Researcher: The target is a heavy-metal-associated domain-containing protein from a Candidatus Fermentithermobacillaceae bacterium, possibly just one domain of it. The site spans a helical surface and the neighbouring loop and strand, and the binder is a nanobody.

Target: MKAQTYMLQDLNCPNCAAKLQKAVAGLPGVSEARVSFGTGALNVQFDEAVLDEQKIKDTVRKFNLEILTVLPGRAK

Starting nanobody: QVQLVESGGGLVQPGGSLRLSCAASGSISSLDVVGWYRQAPGEQRESVASMIDPDTLLYADSVKGRFTISRDNAKNTVALQMNSLKPEDTAVYYCHAVRMLKYGVAHYWGQGTQVTVSS

The predicted pose of the binder on its target:
Amino acid sequence: MKAQTYMLQDLNCPNCAAKLQKAVAGLPGVSEARVSFGTGALNVQFDEAVLDEQKIKDTVRKFNLEILTVLPGRAK
Amino acid sequence: QVQLVESGGGLVQPGGSLRLSCAASGSISSLDVVGWYRQAPGEQRESVASMIDPDTLLYADSVKGRFTISRDNAKNTVALQMNSLKPEDTAVYYCHAVRMLKYGVAHYWGQGTQVTVSS
């Protein structure tokens, strides 16, 4: 299991945050996904043997959002 | 507990159409995401189509404009209409569903249905 925090640019819509959370949670291999609207943080816990991290980034881009930086998440 | 059963796979010529159906044996109304994945021999399983909500549909670029995901709540089913089929669409297709839990995510998979596109 791997935990990552993706800091997002331009997350200005709570409804969009909820949809992004569902879309990321729906990726096979994700065990937890949380979007914190106030901070613009996407926290994901996932199995890297099942899910390539690029799929998370691709999903974020489908919502017209940009990832500013990637930080280690609260693990494990 | 949700069980998913796919149907509608088969052999079809290039340019043909198939409609896959996925019947849920539990309550589909409590599912947060429904969708379809596929896996060709020697390849990783890949997303084909996902329904986040009735107005938010996500498609793989390779199927966009040819495939349509839909949901029938009265029949408790999810469907994938596949048009203009190509040999590269040959794969086992899996119905997939997700329920968001308080502390995590539950994933449900069907056993798969074979789609073969060959002349």

How do they meet?

Modeller: All structures and outcomes here are computed, not measured, so real binding may differ. Numbering is sequential along each chain, with no antibody scheme.

The binder's Asp32 and Asp53 form salt bridges with target Lys22 and Lys19, respectively, and its Val33, Ile52 and Thr56 pack around those lysines. CDR3 lies along the target from Gln21 to Ser31, while framework residues Tyr37 and Trp109 rest against target Pro28.

Researcher: What does the swap M100L do?

Modeller: Met100, in CDR3, lies against target Gln21 and Ala25. The mutant ranks higher and becomes the running best. Leucine only grazes target Lys22 and Ala25. Binder Asp32 and Ile52 gain backbone hydrogen bonds to Lys22, though Asp32 loses its salt bridge. The shorter, less flexible side chain may let neighbouring loops settle against the helix.

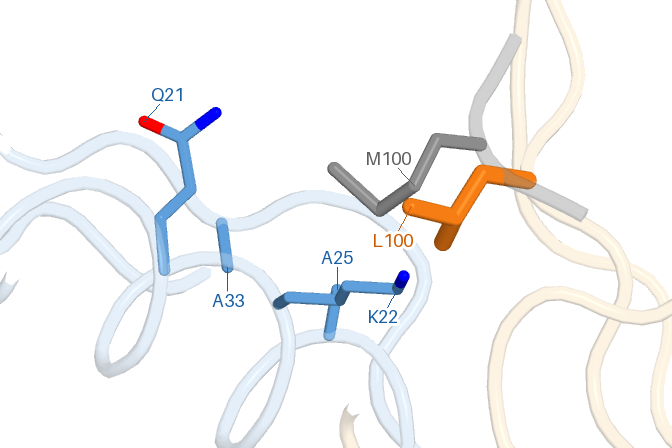
M100L beside target Gln21, Lys22 and Ala25, with the old side chain gray, the new one orange and target residues blue. In every panel, a dashed line is a polar contact in that particular model; the text counts only contacts that most of the models share.

Researcher: What about D32K with Y59R?

Modeller: Asp32 in CDR1 and Tyr59 in CDR2 make backbone hydrogen bonds to target Lys22 and Lys62, respectively. The pair is predicted to be tolerated, ranking about level, so the running best stays. The nanobody docks differently, however, with Lys32 against target Leu68 and Arg59 brushing target Leu71. A similar rank need not mean the same interface.

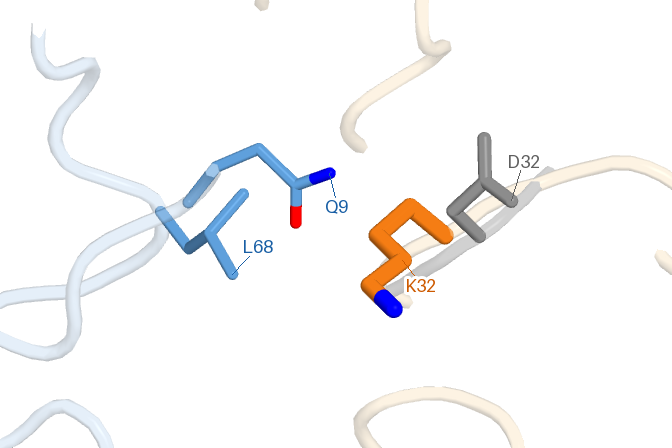
D32K with target Gln9 and Leu68, the old binder overlaid on the new pose.

Researcher: And G104D in CDR3?

Modeller: Gly104 makes glancing contact with target Ser31. The swap is computed to be unfavorable and is dropped. Aspartate finds no stable partner, so it may cost the loop glycine's flexibility while offering nothing in return.

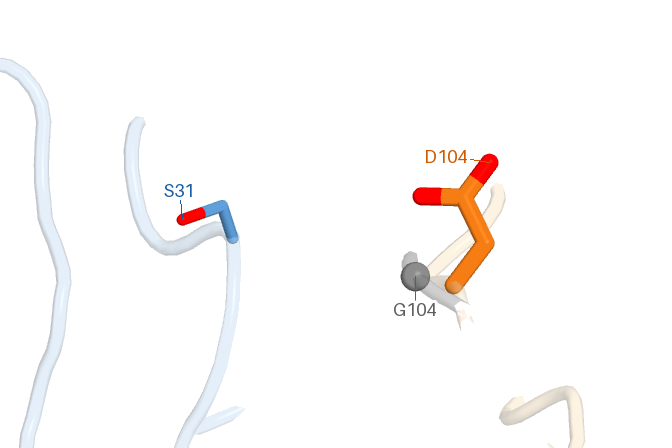
G104D beside target Ser31.

Researcher: How do D32E and D53S fare together?

Modeller: Asp32 has its backbone hydrogen bond to target Lys22, and Asp53 in CDR2 pairs with target Lys19. This mutant ranks far lower. It has no reliable placement on the target. Removing the charge that meets Lys19 is a plausible cause, but lengthening the acid at 32 could also contribute.

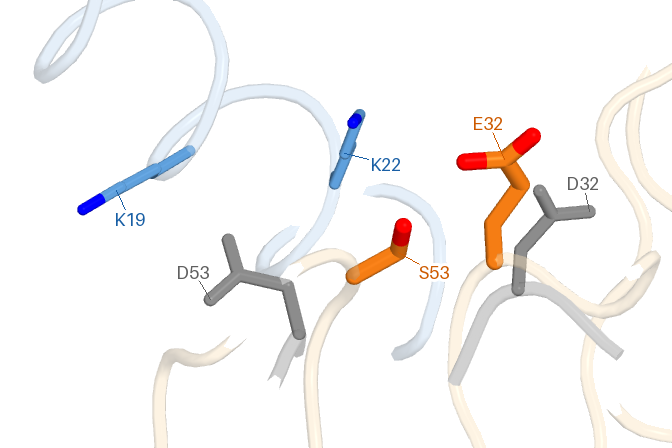
D32E and D53S with target Lys19 and Lys22.

Researcher: What happens with T56W?

Modeller: Thr56, in CDR2, hydrogen-bonds to target Lys19 and sits against both it and Phe63. The swap is predicted to weaken binding greatly. No trustworthy pose emerges. Tryptophan lacks threonine's hydroxyl and is probably too bulky for this spot.

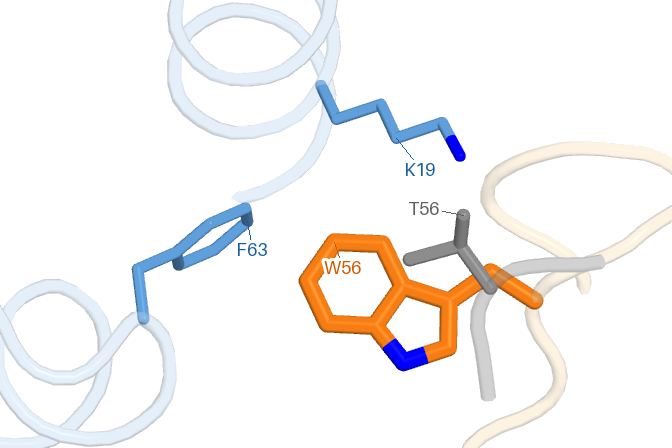
T56W with target Lys19 and Phe63.

Researcher: And H107Y?

Modeller: His107, in CDR3, rests on target Gly26. The modelled interface deteriorates sharply. The binder's position becomes uncertain, perhaps because a larger ring cannot fit so near the target backbone where the helix ends.

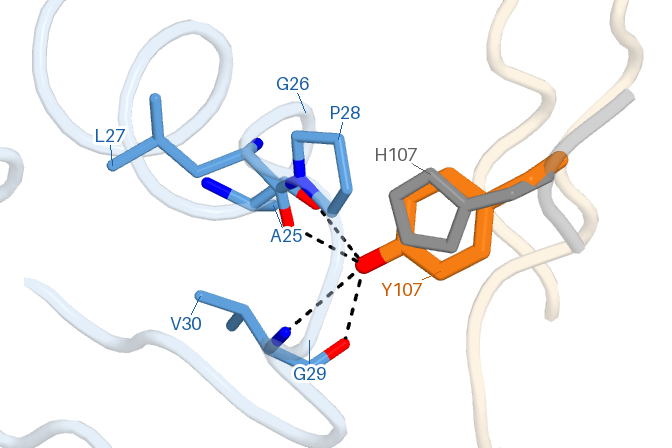
H107Y beside the target stretch from Ala25 to Val30.

Researcher: What about H107F at the same position?

Modeller: This replaces the same histidine against target Gly26, and is predicted to be severely damaging. Again there is no dependable pose, so tyrosine's hydroxyl is unlikely to be the whole problem. Both results suggest a need for histidine's smaller ring or its polar nitrogens.

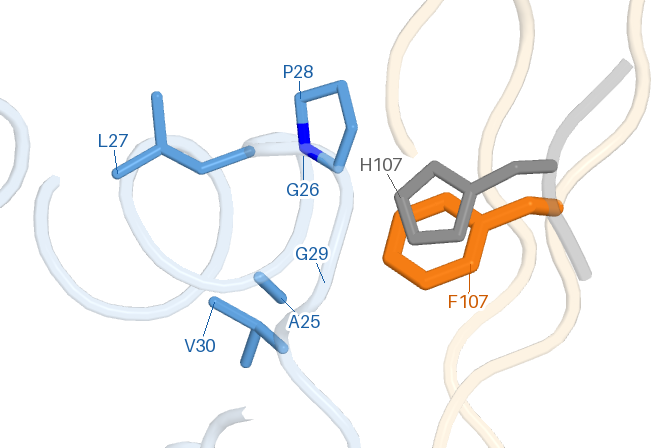
H107F with target Gly26, Pro28 and their neighbours.

Researcher: How does L31F with I52V compare?

Modeller: Leu31, in CDR1, has no lasting target contact. Ile52, in CDR2, lies against target Lys22 and Ala23, with a backbone hydrogen bond to Lys22. The pair is computed to be favorable, and both swaps join M100L in the running best. Phe31 also lacks a steady partner, while Val52 nestles against target Lys19, Lys22 and Ala23. The smaller valine may fit the helix more snugly, but neither swap can be credited alone.

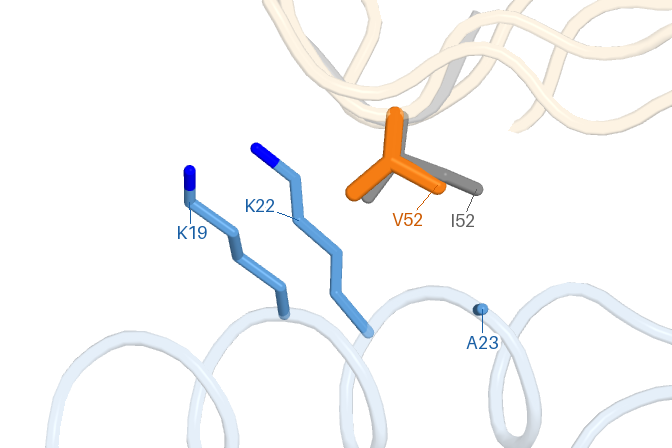
I52V with target Lys19, Lys22 and Ala23.

Researcher: What do V98P and L100M do?

Modeller: In CDR3, Val98 covers target Gly26, and Leu100 now sits against target Lys22 and Ala25. The mutant ranks lower. Pro98 still meets Gly26, but Met100 keeps only Ala25, and binder Asp53 loses its salt bridge to target Lys19. Methionine's return probably contributes, given the earlier comparison, and proline may also strain the loop.

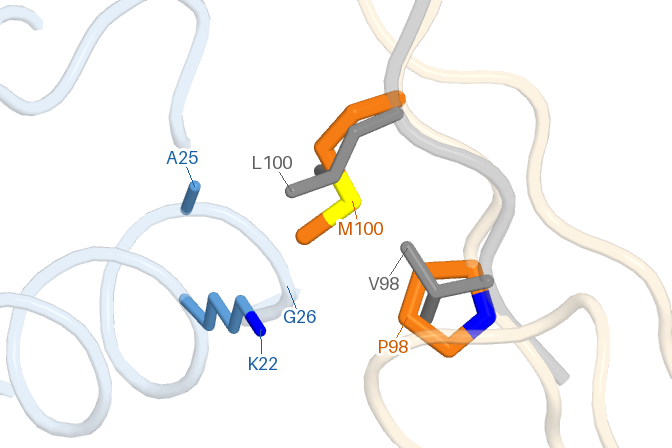
V98P and L100M with target Lys22, Ala25 and Gly26.

Researcher: And Y59R on its own?

Modeller: Tyr59 just skims target Lys62 in the running best. The swap is predicted to weaken binding. Yet Arg59 makes a backbone hydrogen bond to Lys62, and binder Val105 gains packing against target Ala25. These contacts do not explain the decline.

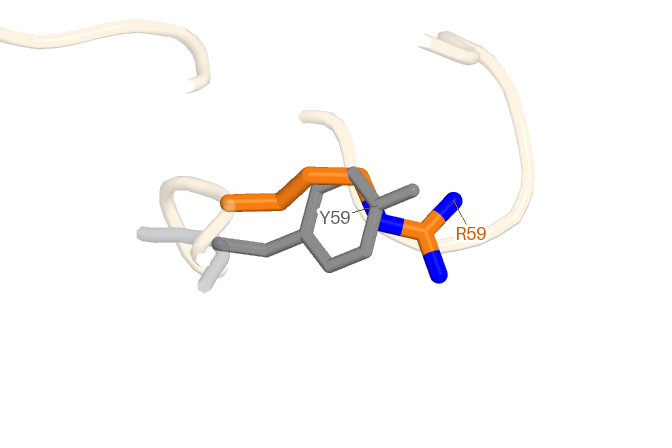
Y59R, with no target residue near enough to draw.

Researcher: What about L100M with A106R?

Modeller: Leu100 contacts target Lys22 and Ala25, while Ala106, also in CDR3, has no regular partner. The combination is computed to be unfavorable. Met100 reaches target Gln21, Lys22 and Ala25, and Arg106 engages nothing consistently. Binder Val105 adds packing against target Ala25 and Ser31, plus a backbone hydrogen bond with the latter. The added contacts leave the result unexplained, though it agrees with a preference for leucine over methionine.

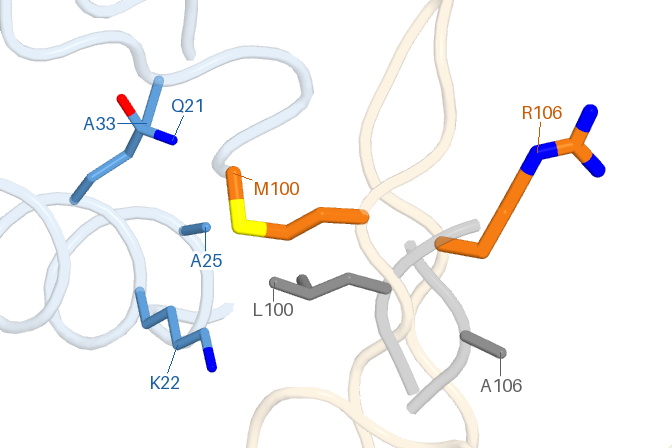
L100M and A106R with target Gln21, Lys22 and Ala25.

Researcher: How does V105P turn out?

Modeller: Val105, in CDR3, lightly touches target Ala25 and Val30. The modelled interface improves, making this mutant the running best. Pro105 settles against Ser31 on the target's strand. Proline restricts the backbone, which may hold the loop in a shape suited to this edge of the site.

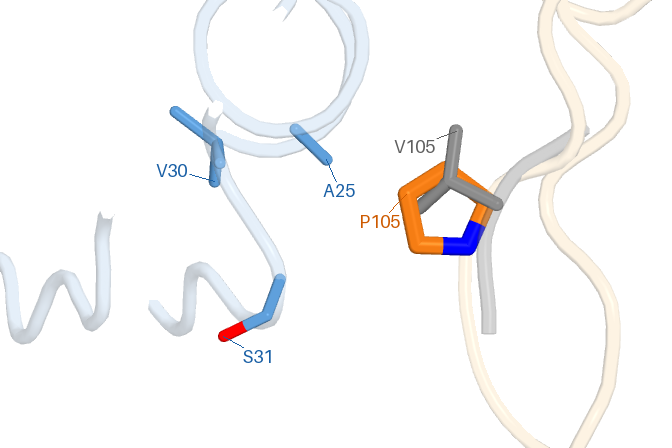
V105P with target Ala25, Val30 and Ser31.

Researcher: And V33L together with P105R?

Modeller: Val33, in CDR1, grazes target Lys22 and Gly26, and Pro105 leans on target Ser31. These swaps are predicted to be highly damaging. The complex cannot be placed with confidence. Leucine might crowd the helix, or arginine might loosen the loop, and this mutant cannot separate the two.

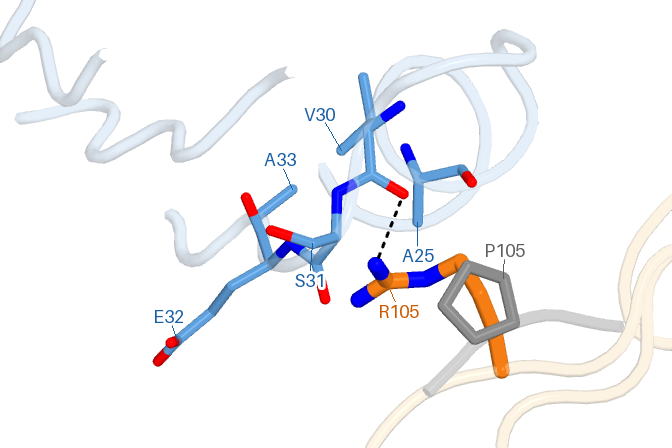
P105R with target Ala25, Val30, Ser31 and Glu32.

Researcher: What does L58R do?

Modeller: Leu58, in CDR2, lies against target Lys62 and Phe63. The mutant ranks much lower. Arginine touches the same pair, and binder Tyr59 gains a backbone hydrogen bond to Lys62, but binder Val52 loses contact with target Lys19. A positive charge probably suits this lysine-flanked hydrophobic patch poorly.

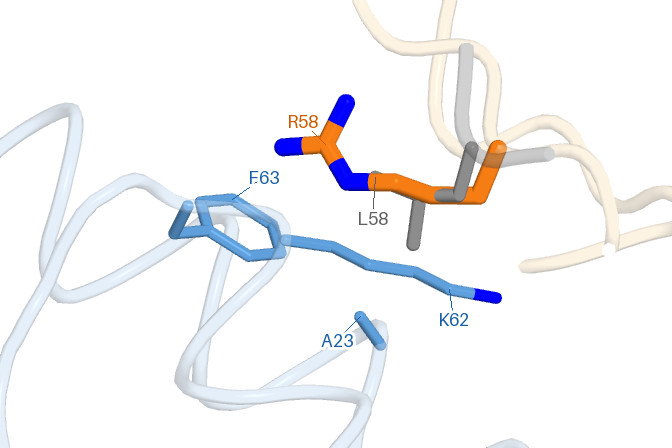
L58R with target Ala23, Lys62 and Phe63.

Researcher: And R99K?

Modeller: Arg99, in CDR3, makes no sustained contact with the target. The swap is predicted to be tolerated, with little change in rank, and is not carried forward. Lysine finds no partner either, as might be expected when the charge is conserved outside the contact surface.

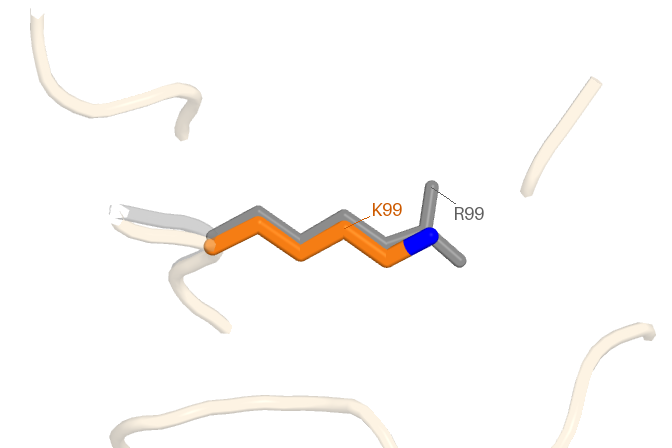
R99K, with no target residue close enough to show.

Researcher: What about L100I?

Modeller: Leu100 rests against target Lys22 and Ala25. This mutant ranks about the same, so the running best keeps leucine. Isoleucine preserves both contacts, and binder Tyr59 picks up a backbone hydrogen bond to target Lys62. Either branched hydrophobic side chain seems to suit this part of the helix.

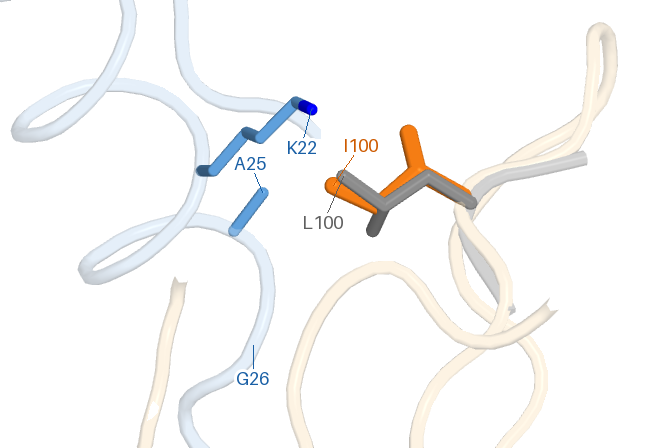
L100I with target Lys22, Ala25 and Gly26.

Researcher: How does V52Q fare?

Modeller: Val52 sits among target Lys19, Lys22 and Ala23. Glutamine is computed to be strongly unfavorable. The nanobody adopts another pose, in which its Gln52 hydrogen-bonds to the backbone of target Val50 and Asp52 and touches target Leu51 and Asp52. A longer, polar side chain probably fits poorly between the alanine and the lysines' hydrocarbon stems at the original site.

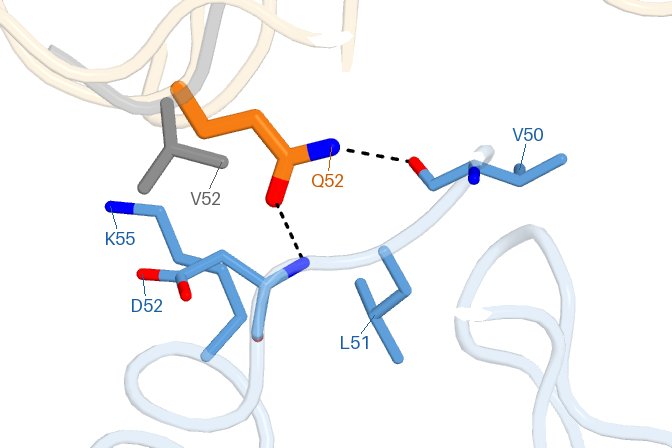
V52Q with target Val50, Leu51 and Asp52, the old binder overlaid on the new pose.

Researcher: And V33A?

Modeller: Val33 has only light contact with target Lys22 and Gly26. With alanine, the modelled interface deteriorates severely. Ala33 has no steady contact, binder Val52 slips off target Lys19, and binder Asp32 loses the salt bridge to Lys22 that is present again in the running best. Valine may therefore brace its neighbours, despite touching little itself.

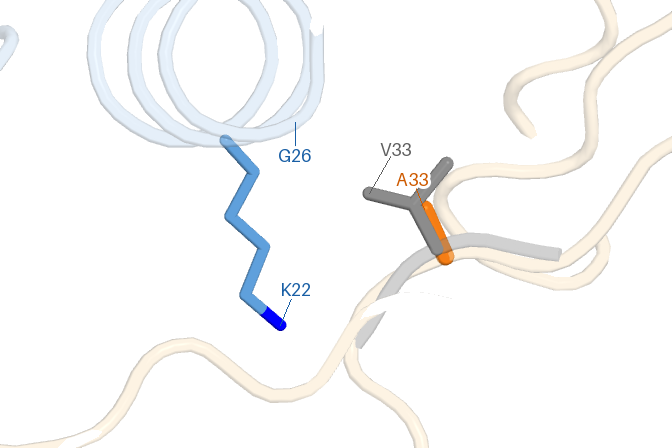
V33A with target Lys22 and Gly26.

Researcher: Which design comes out best overall?

Modeller: The one carrying L31F, I52V, M100L and V105P. It ranks far higher than the start, and its interface is predicted with confidence.

Its sequence is: QVQLVESGGGLVQPGGSLRLSCAASGSISSFDVVGWYRQAPGEQRESVASMVDPDTLLYADSVKGRFTISRDNAKNTVALQMNSLKPEDTAVYYCHAVRLLKYGPAHYWGQGTQVTVSS

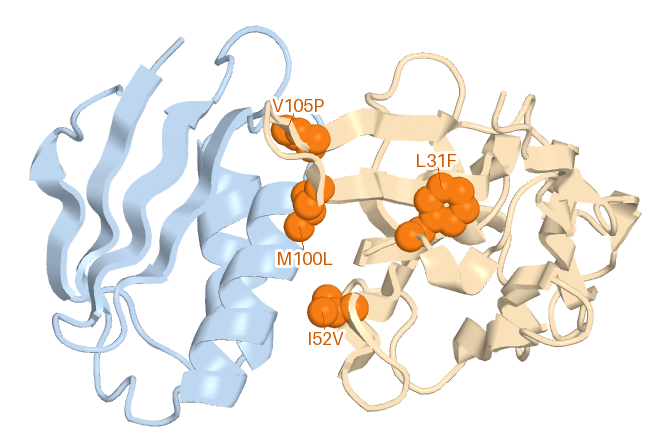
The final complex, with the target pale blue, the binder pale orange and side chains that differ from the start as orange spheres.

Researcher: So what does this target want from a binder?

Modeller: The predictions favor acidic partners for its helix lysines, surrounded by compact packing. Binder Asp32 pairs with target Lys22 and binder Asp53 with target Lys19, which also takes a hydrogen bond from the binder's small, polar Thr56. Branched hydrophobic side chains on the binder fill in around them: valine at 33 and 52, leucine or isoleucine at 100, and leucine at 58 against target Lys62 and Phe63.

At the helix end, binder Val98 covers target Gly26, and the rings of binder Tyr37, His96, His107 and Trp109 gather around target Pro28. Proline is favored at binder position 105, against target Ser31.

The predictions argue against larger aromatics at binder positions 56 and 107, glutamine at 52, arginine at 58 or by itself at 59, methionine at 100, aspartate at 104 and alanine at 33. Changing both interface aspartates together also fares badly. Overall, they favor side chains of closely matched size and polarity, and extra contacts alone do not ensure a higher rank.